Editing a nanobody against an Aeromicrobium MerR family regulator

The surface covered by the binder lay near the C-terminus of the target, a MerR family transcriptional regulator from Aeromicrobium. It combined charged and aliphatic helical side chains with a proline-rich tail. All structures and binding effects reported here were computed; none came from measurements.

Target sequence: MADPHEAAEAEPTPGEGLTWGVSAAADQLGVATSTLRTWDRRYDVGPAFRTTGGHRRYSAADIDRVRRMADLIDAGATPESAARVVLDAVPPVE

Starting nanobody: QVQLVESGGGLVQPGRSLRLSCAASGYTLSNADVAWYRQAPGKQRELVASIFSGGGTFYADSVKGRFTISRDNGKNTVYLQMNSLKPEDTAVYYCNVWIPNYWGQGTQVTVSS

Numbering is sequential along each chain, without an antibody scheme. Initially, the binder's Leu47, Phe52, Phe58 and Trp98 covered a hydrophobic patch comprising the target's Leu72, Ala75, Ala77 and Val85. Binder Tyr37 hydrogen-bonded to target Asp71, and binder Asn101 to target Asp64 and Arg68. Each round edited the working design, the best so far, and was compared with it. Edited residues are always the binder's, and their contact partners the target's.

The modeled complex suggested that the first round, Asp33 to Thr in CDR1 with Ile99 to Val and Pro100 to Gly in CDR3, tightened binding. Val99 kept only Pro91 of the isoleucine's partners, Gly100 gave up Pro92, and binder Trp98 gained Ala89. Removing a charge beside the nonpolar Ala89 and Val90 may have helped, although the mostly reduced contacts did not explain the gain. All three edits were carried forward.

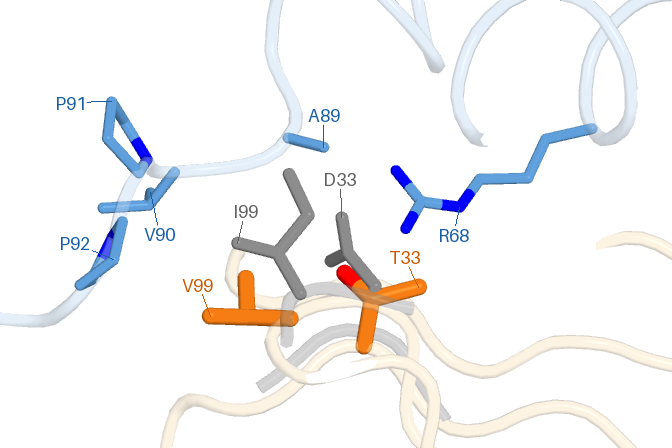
Ile99 to Val and Asp33 to Thr near target Arg68 and Ala89 through Pro92, with old side chains gray, new ones orange and target residues blue. Only one of the repeated predictions is pictured each time, with dashes for its possible hydrogen bonds; only those that persist from model to model count as bonds in the text.

Phe52 to Gly in CDR2, with Val99 to Pro, seemed to hurt predicted binding badly. Pro99 added contacts with Val90 and Pro92, but glycine left no side chain to cover Val85. The pose shifted, and the binder's Leu47 and Ala60 lost Ala75, suggesting that extra tail contact could not replace the hold on the helices.

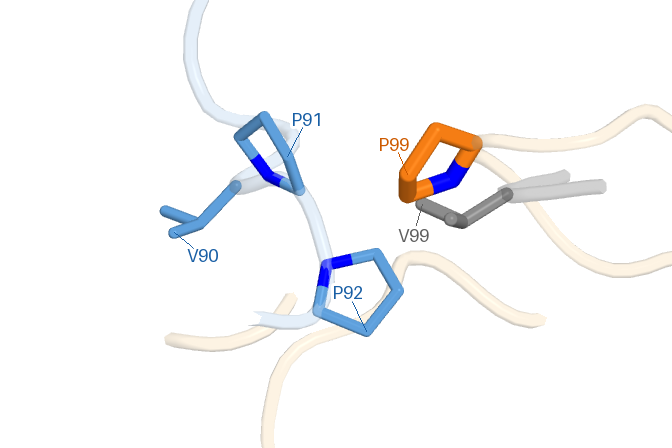
Val99 to Pro beside target Val90, Pro91 and Pro92.

Edited by Phe52 to Ile, Trp98 to Tyr and Val99 to Leu, the binder was expected to bind far less strongly. No reliable pose emerged. Trp98 had spanned Arg68, Val85, Val86 and Ala89, a breadth that the smaller, more polar tyrosine might not have matched.

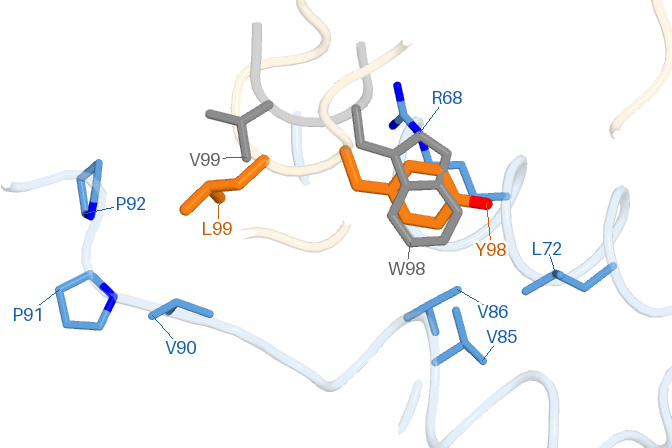
Trp98 to Tyr and Val99 to Leu among target Arg68, Leu72, Val85, Val86 and Pro91.

For Tyr27 to Pro in CDR1 and Gly56 to Ser in CDR2, the predicted change in binding was upward. Tyr27 had made no lasting contact, whereas Pro27 rested against Pro92 and Glu94. Binder Val2 also reached Pro92, and binder Thr28 formed a main-chain hydrogen bond with Val93, though Trp98 lost its bond to Arg68. Position 56 remained out of contact. Proline plausibly stiffened CDR1 in a shape suited to the tail, and both edits were kept.

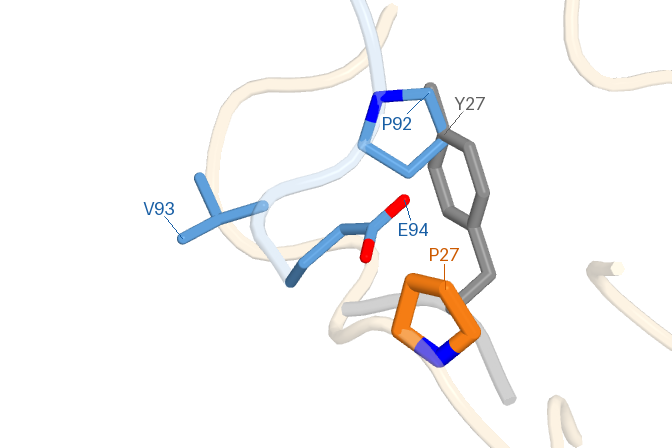
Tyr27 to Pro near target Pro92, Val93 and Glu94, with the old binder superposed on the new pose.

Relative to the working design, Asn31 to Phe in CDR1 and Asn101 to Phe in CDR3 greatly weakened the modeled association. Position 31 only grazed Val90 with either side chain. Phe101 still lay against Asp64 but could not reproduce the asparagine's hydrogen bond to Arg68, so a nonpolar ring probably suited this charged spot poorly.

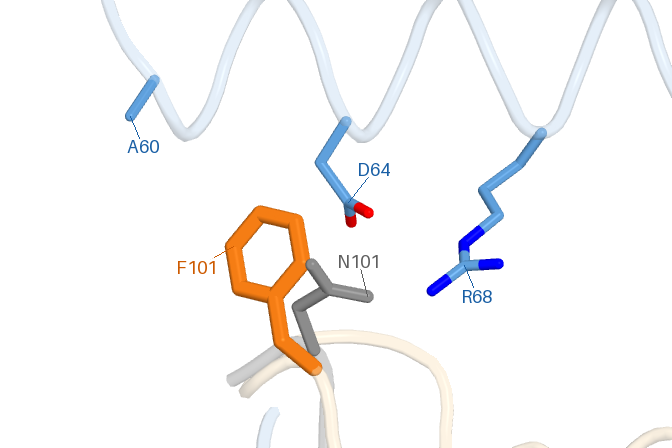
Asn101 to Phe beside target Ala60, Asp64 and Arg68.

The CDR1 variant combining Thr28 to Tyr, Ser30 to Phe and Thr33 to Ile fell far below the working design in predicted binding. Ile33 gained a firmer contact with Ala89, but Tyr28 lost the main-chain bond to Val93, Phe30 found no partner, and binder Pro27 left Pro92. The added bulk apparently disturbed the loop's fit along the tail.

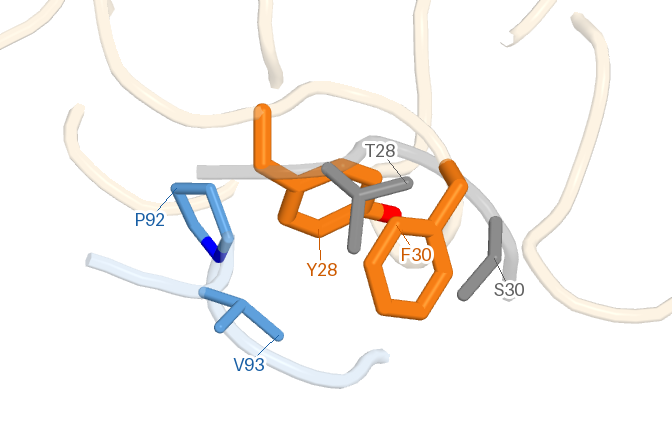
Thr28 to Tyr and Ser30 to Phe near target Pro92 and Val93.

The model suggested that Asn31 to Phe, now with Tyr59 to Asp in CDR2, left binding about unchanged. Position 31 again only brushed Val90, and neither residue at 59 engaged the target. The edits were not kept, but their neutrality pointed to Phe101 as the likelier cause of the earlier loss involving Phe31.

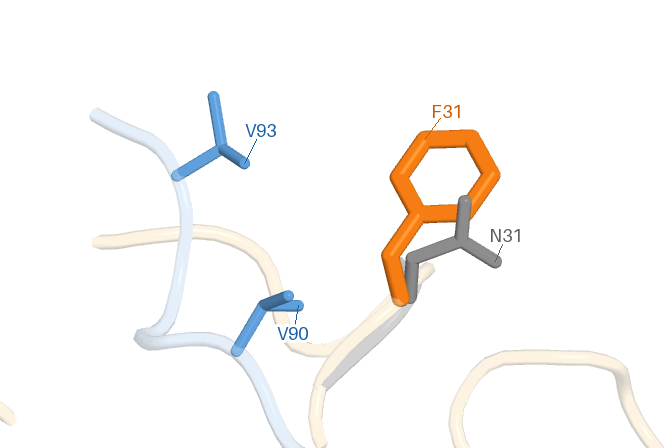
Asn31 to Phe near target Val90 and Val93.

Pro27 to Tyr, Thr33 to Trp and Ser53 to Arg appeared to harm computed binding severely. Trp33 reached Leu72, Val85, Val86 and Ala89, but Tyr27 lost Pro92 and Glu94, and Arg53, in CDR2, lost the serine's hydrogen bond to the Val90 backbone. Binder Thr28 also released Val93. The new hydrophobic contacts seemingly could not offset a detached tail.

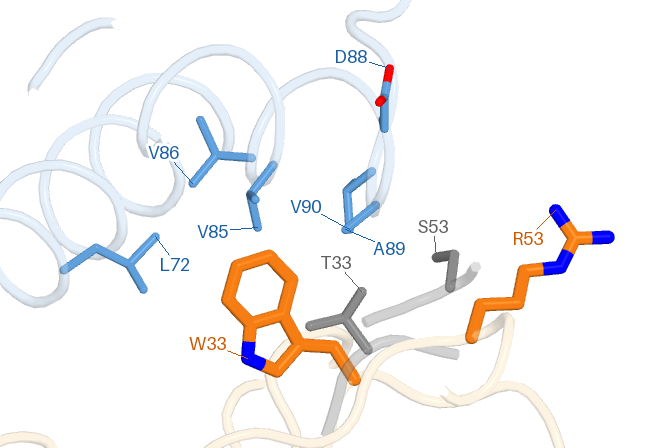
Thr33 to Trp and Ser53 to Arg near target Leu72, Val85, Val86 and Asp88 through Val90.

With Thr28 to Val, Phe52 to Val and Val97 to Phe, the binder was predicted to bind much less strongly. Val28 lost Val93, Val52 scarcely reached Val85, and Phe97 lost the valine's contact with Pro92 in the tail. Both helix and tail contacts suffered, so no single edit could be blamed.

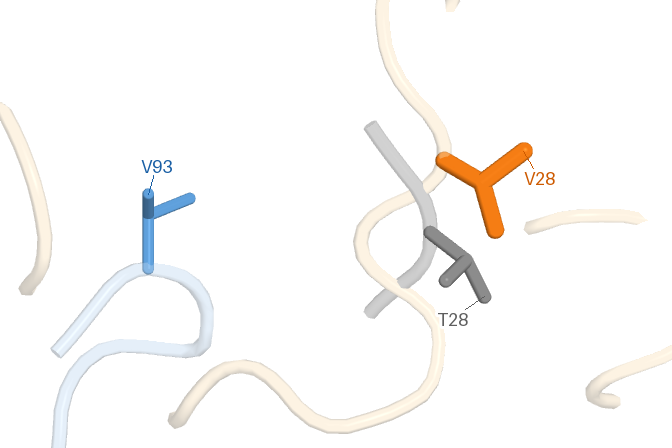
Thr28 to Val beside target Val93.

For Thr28 to Met and Ser53 to Asn, predicted binding went up. Met28 preserved the main-chain bond to Val93, though not the threonine's packing. Ser53 had bonded to the Val90 backbone; Asn53 instead bonded to both the backbone and side chain of Asp88 while lying against Val90. The longer amide, a good hydrogen-bond donor for a carboxylate, was the likelier source of the gain. Both edits entered the working design.

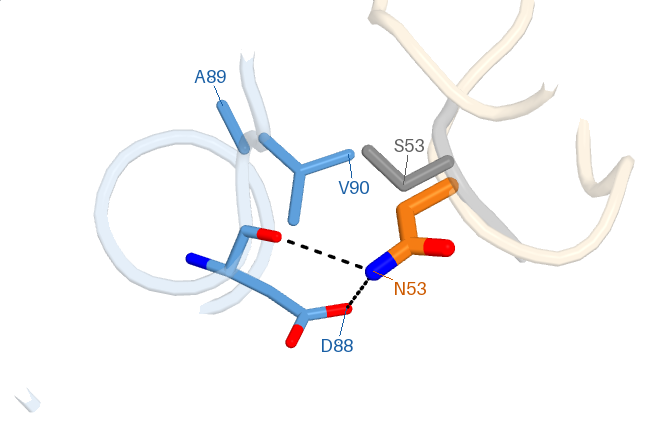
Ser53 to Asn beside target Asp88, Ala89 and Val90.

Ser30 to Val, Asn31 to Trp and Phe58 to Tyr sharply weakened the computed association. The complex could not be modeled with confidence. Positions 30 and 31 had been peripheral, whereas Phe58, in CDR2, had covered Leu72, Ala75, Gly76 and Ala77. A hydroxyl may have been unwelcome on that nonpolar patch, although the bulky Trp31 could also have interfered.

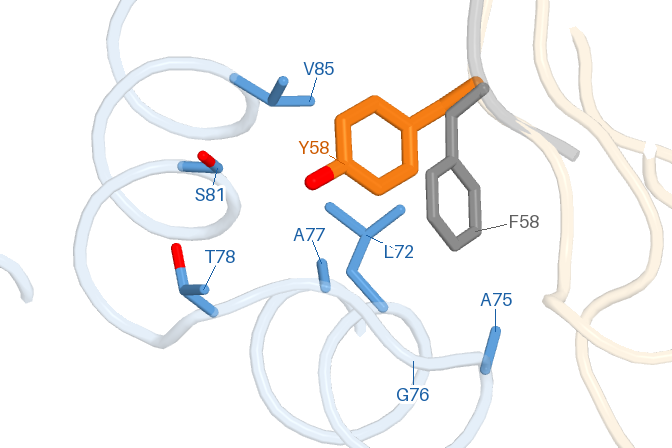
Phe58 to Tyr near target Leu72, Ala75 through Thr78, Ser81 and Val85.

The variant with Leu29 to Glu in CDR1 and Val99 to Ile underperformed the working design in predicted binding. Glu29 lost the leucine's faint contact with Pro92, and Ile99 lost Ala89, Val90 and Pro91. Binder Pro27 and Met28 also released Pro92 and Val93. Isoleucine had packed against the tail in the starting design, so the new charge may have shared responsibility.

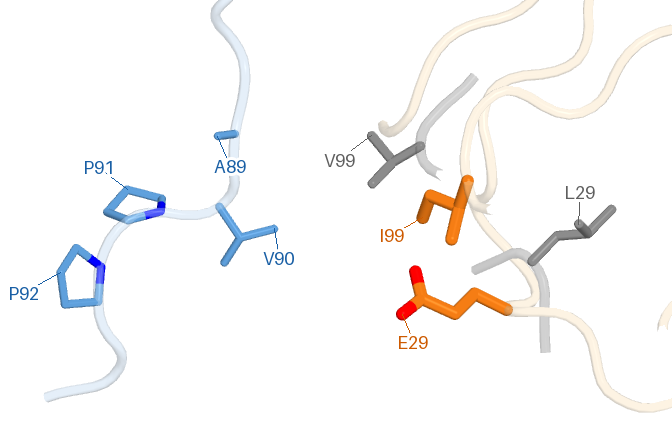
Val99 to Ile and Leu29 to Glu near target Ala89 through Pro92.

The modeled complex indicated that Pro27 to Arg and Phe52 to Trp loosened binding greatly. Arg27 lost Pro92 and Glu94, with no salt bridge to the glutamate. Trp52 met Pro91 instead of Val85, the pose shifted, and binder Met28 lost its bond to Val93. A larger ring thus appeared no better a substitute for Phe52 than the smaller residues had been.

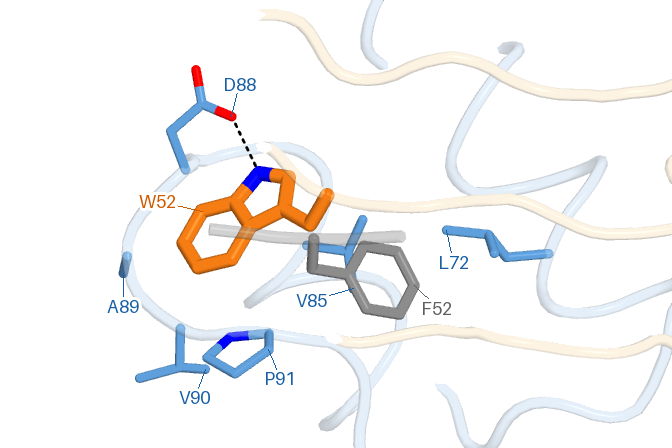
Phe52 to Trp near target Leu72, Val85 and Asp88 through Pro91.

Met28 to Thr, Thr33 to Asp and Asn53 to Ser, all reversions, seemed to damage predicted binding heavily. Thr28 retained the Val93 bond, and Asp33 gained Ala89 packing and a bond to the Val90 backbone. Ser53, however, made neither bond to Asp88. That loss, perhaps compounded by a carboxylate against nonpolar residues, offered a plausible explanation.

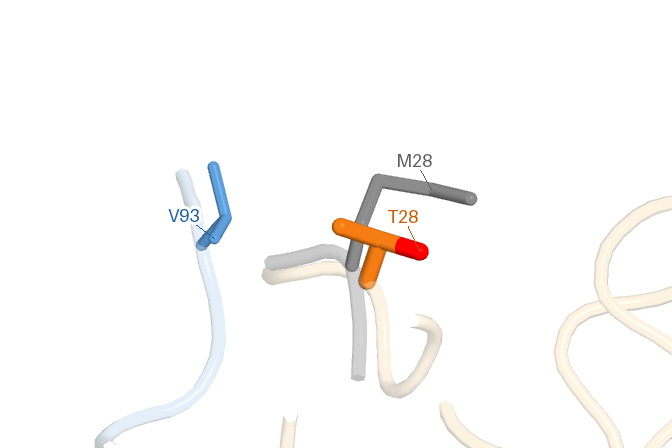
Met28 to Thr beside target Val93.

After Asn31 to Gln, Asn53 to Asp and Trp98 to Ser, the binder was expected to bind much less strongly. No credible pose was found. Serine could hardly replace an indole that had covered Arg68, Leu72, Val85 and Val86, and Asp53 would probably have been repelled by Asp88.

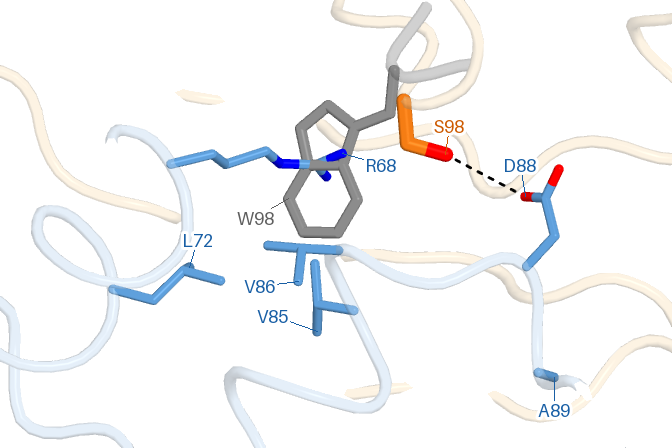
Trp98 to Ser among target Arg68, Leu72, Val85, Val86, Asp88 and Ala89.

For Met28 to Thr, Val99 to Leu and Asn101 to Asp, predicted binding went down. Thr28 held Val93, and Leu99 kept the valine's partners while adding packing and a backbone bond with Asp64. Asp101, however, lost both Asp64 and Arg68, perhaps repelled by the former. The binder's Val2 and Pro27 also left Pro92.

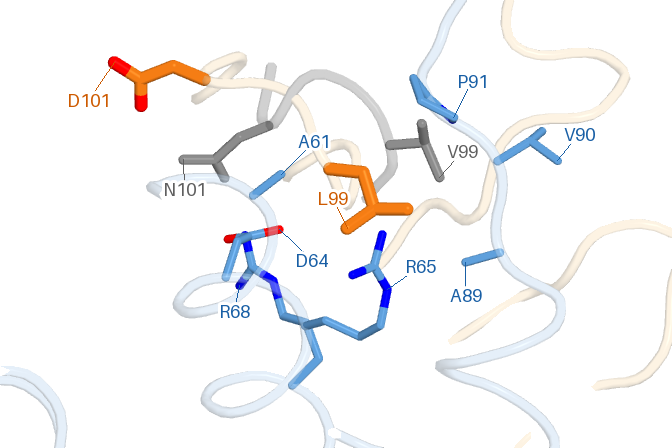
Val99 to Leu and Asn101 to Asp near target Asp64, Arg68 and Ala89 through Pro91.

The best design overall came from the tenth round and carried Pro27, Met28, Thr33, Asn53, Ser56, Val99 and Gly100. Its interface was modeled with confidence, and its predicted binding far exceeded that of the starting nanobody.

Final sequence: QVQLVESGGGLVQPGRSLRLSCAASGPMLSNATVAWYRQAPGKQRELVASIFNGGSTFYADSVKGRFTISRDNGKNTVYLQMNSLKPEDTAVYYCNVWVGNYWGQGTQVTVSS

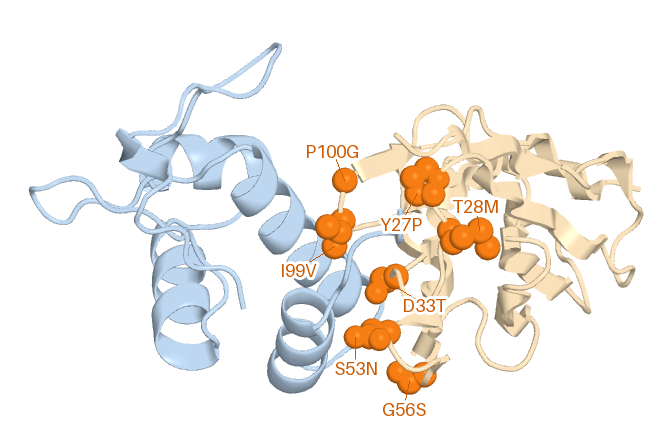
The whole final complex, with the target pale blue, the binder pale orange and side chains differing from the start as orange spheres.

Although edits were never tested singly, the predictions favored a binder that gripped both helices and tail. On the helical side, they favored retaining the binder's Phe52, Phe58 and Trp98, with Leu47, over the hydrophobic patch around target Leu72 and Val85. Neutral hydrogen-bonding side chains suited the charged sites: binder Tyr37 at Asp71, Asn53 at Asp88 and Asn101 between Asp64 and Arg68. Along the tail, they favored compact nonpolar binder residues, Pro27, Val97 and Val99, against Ala89 through Pro92, with the backbone at position 28 paired to Val93. They argued against replacing the central aromatics, placing carboxylates beside Asp64 or Asp88, and adding bulk that pulled CDR1 off the tail, even when it created contacts elsewhere.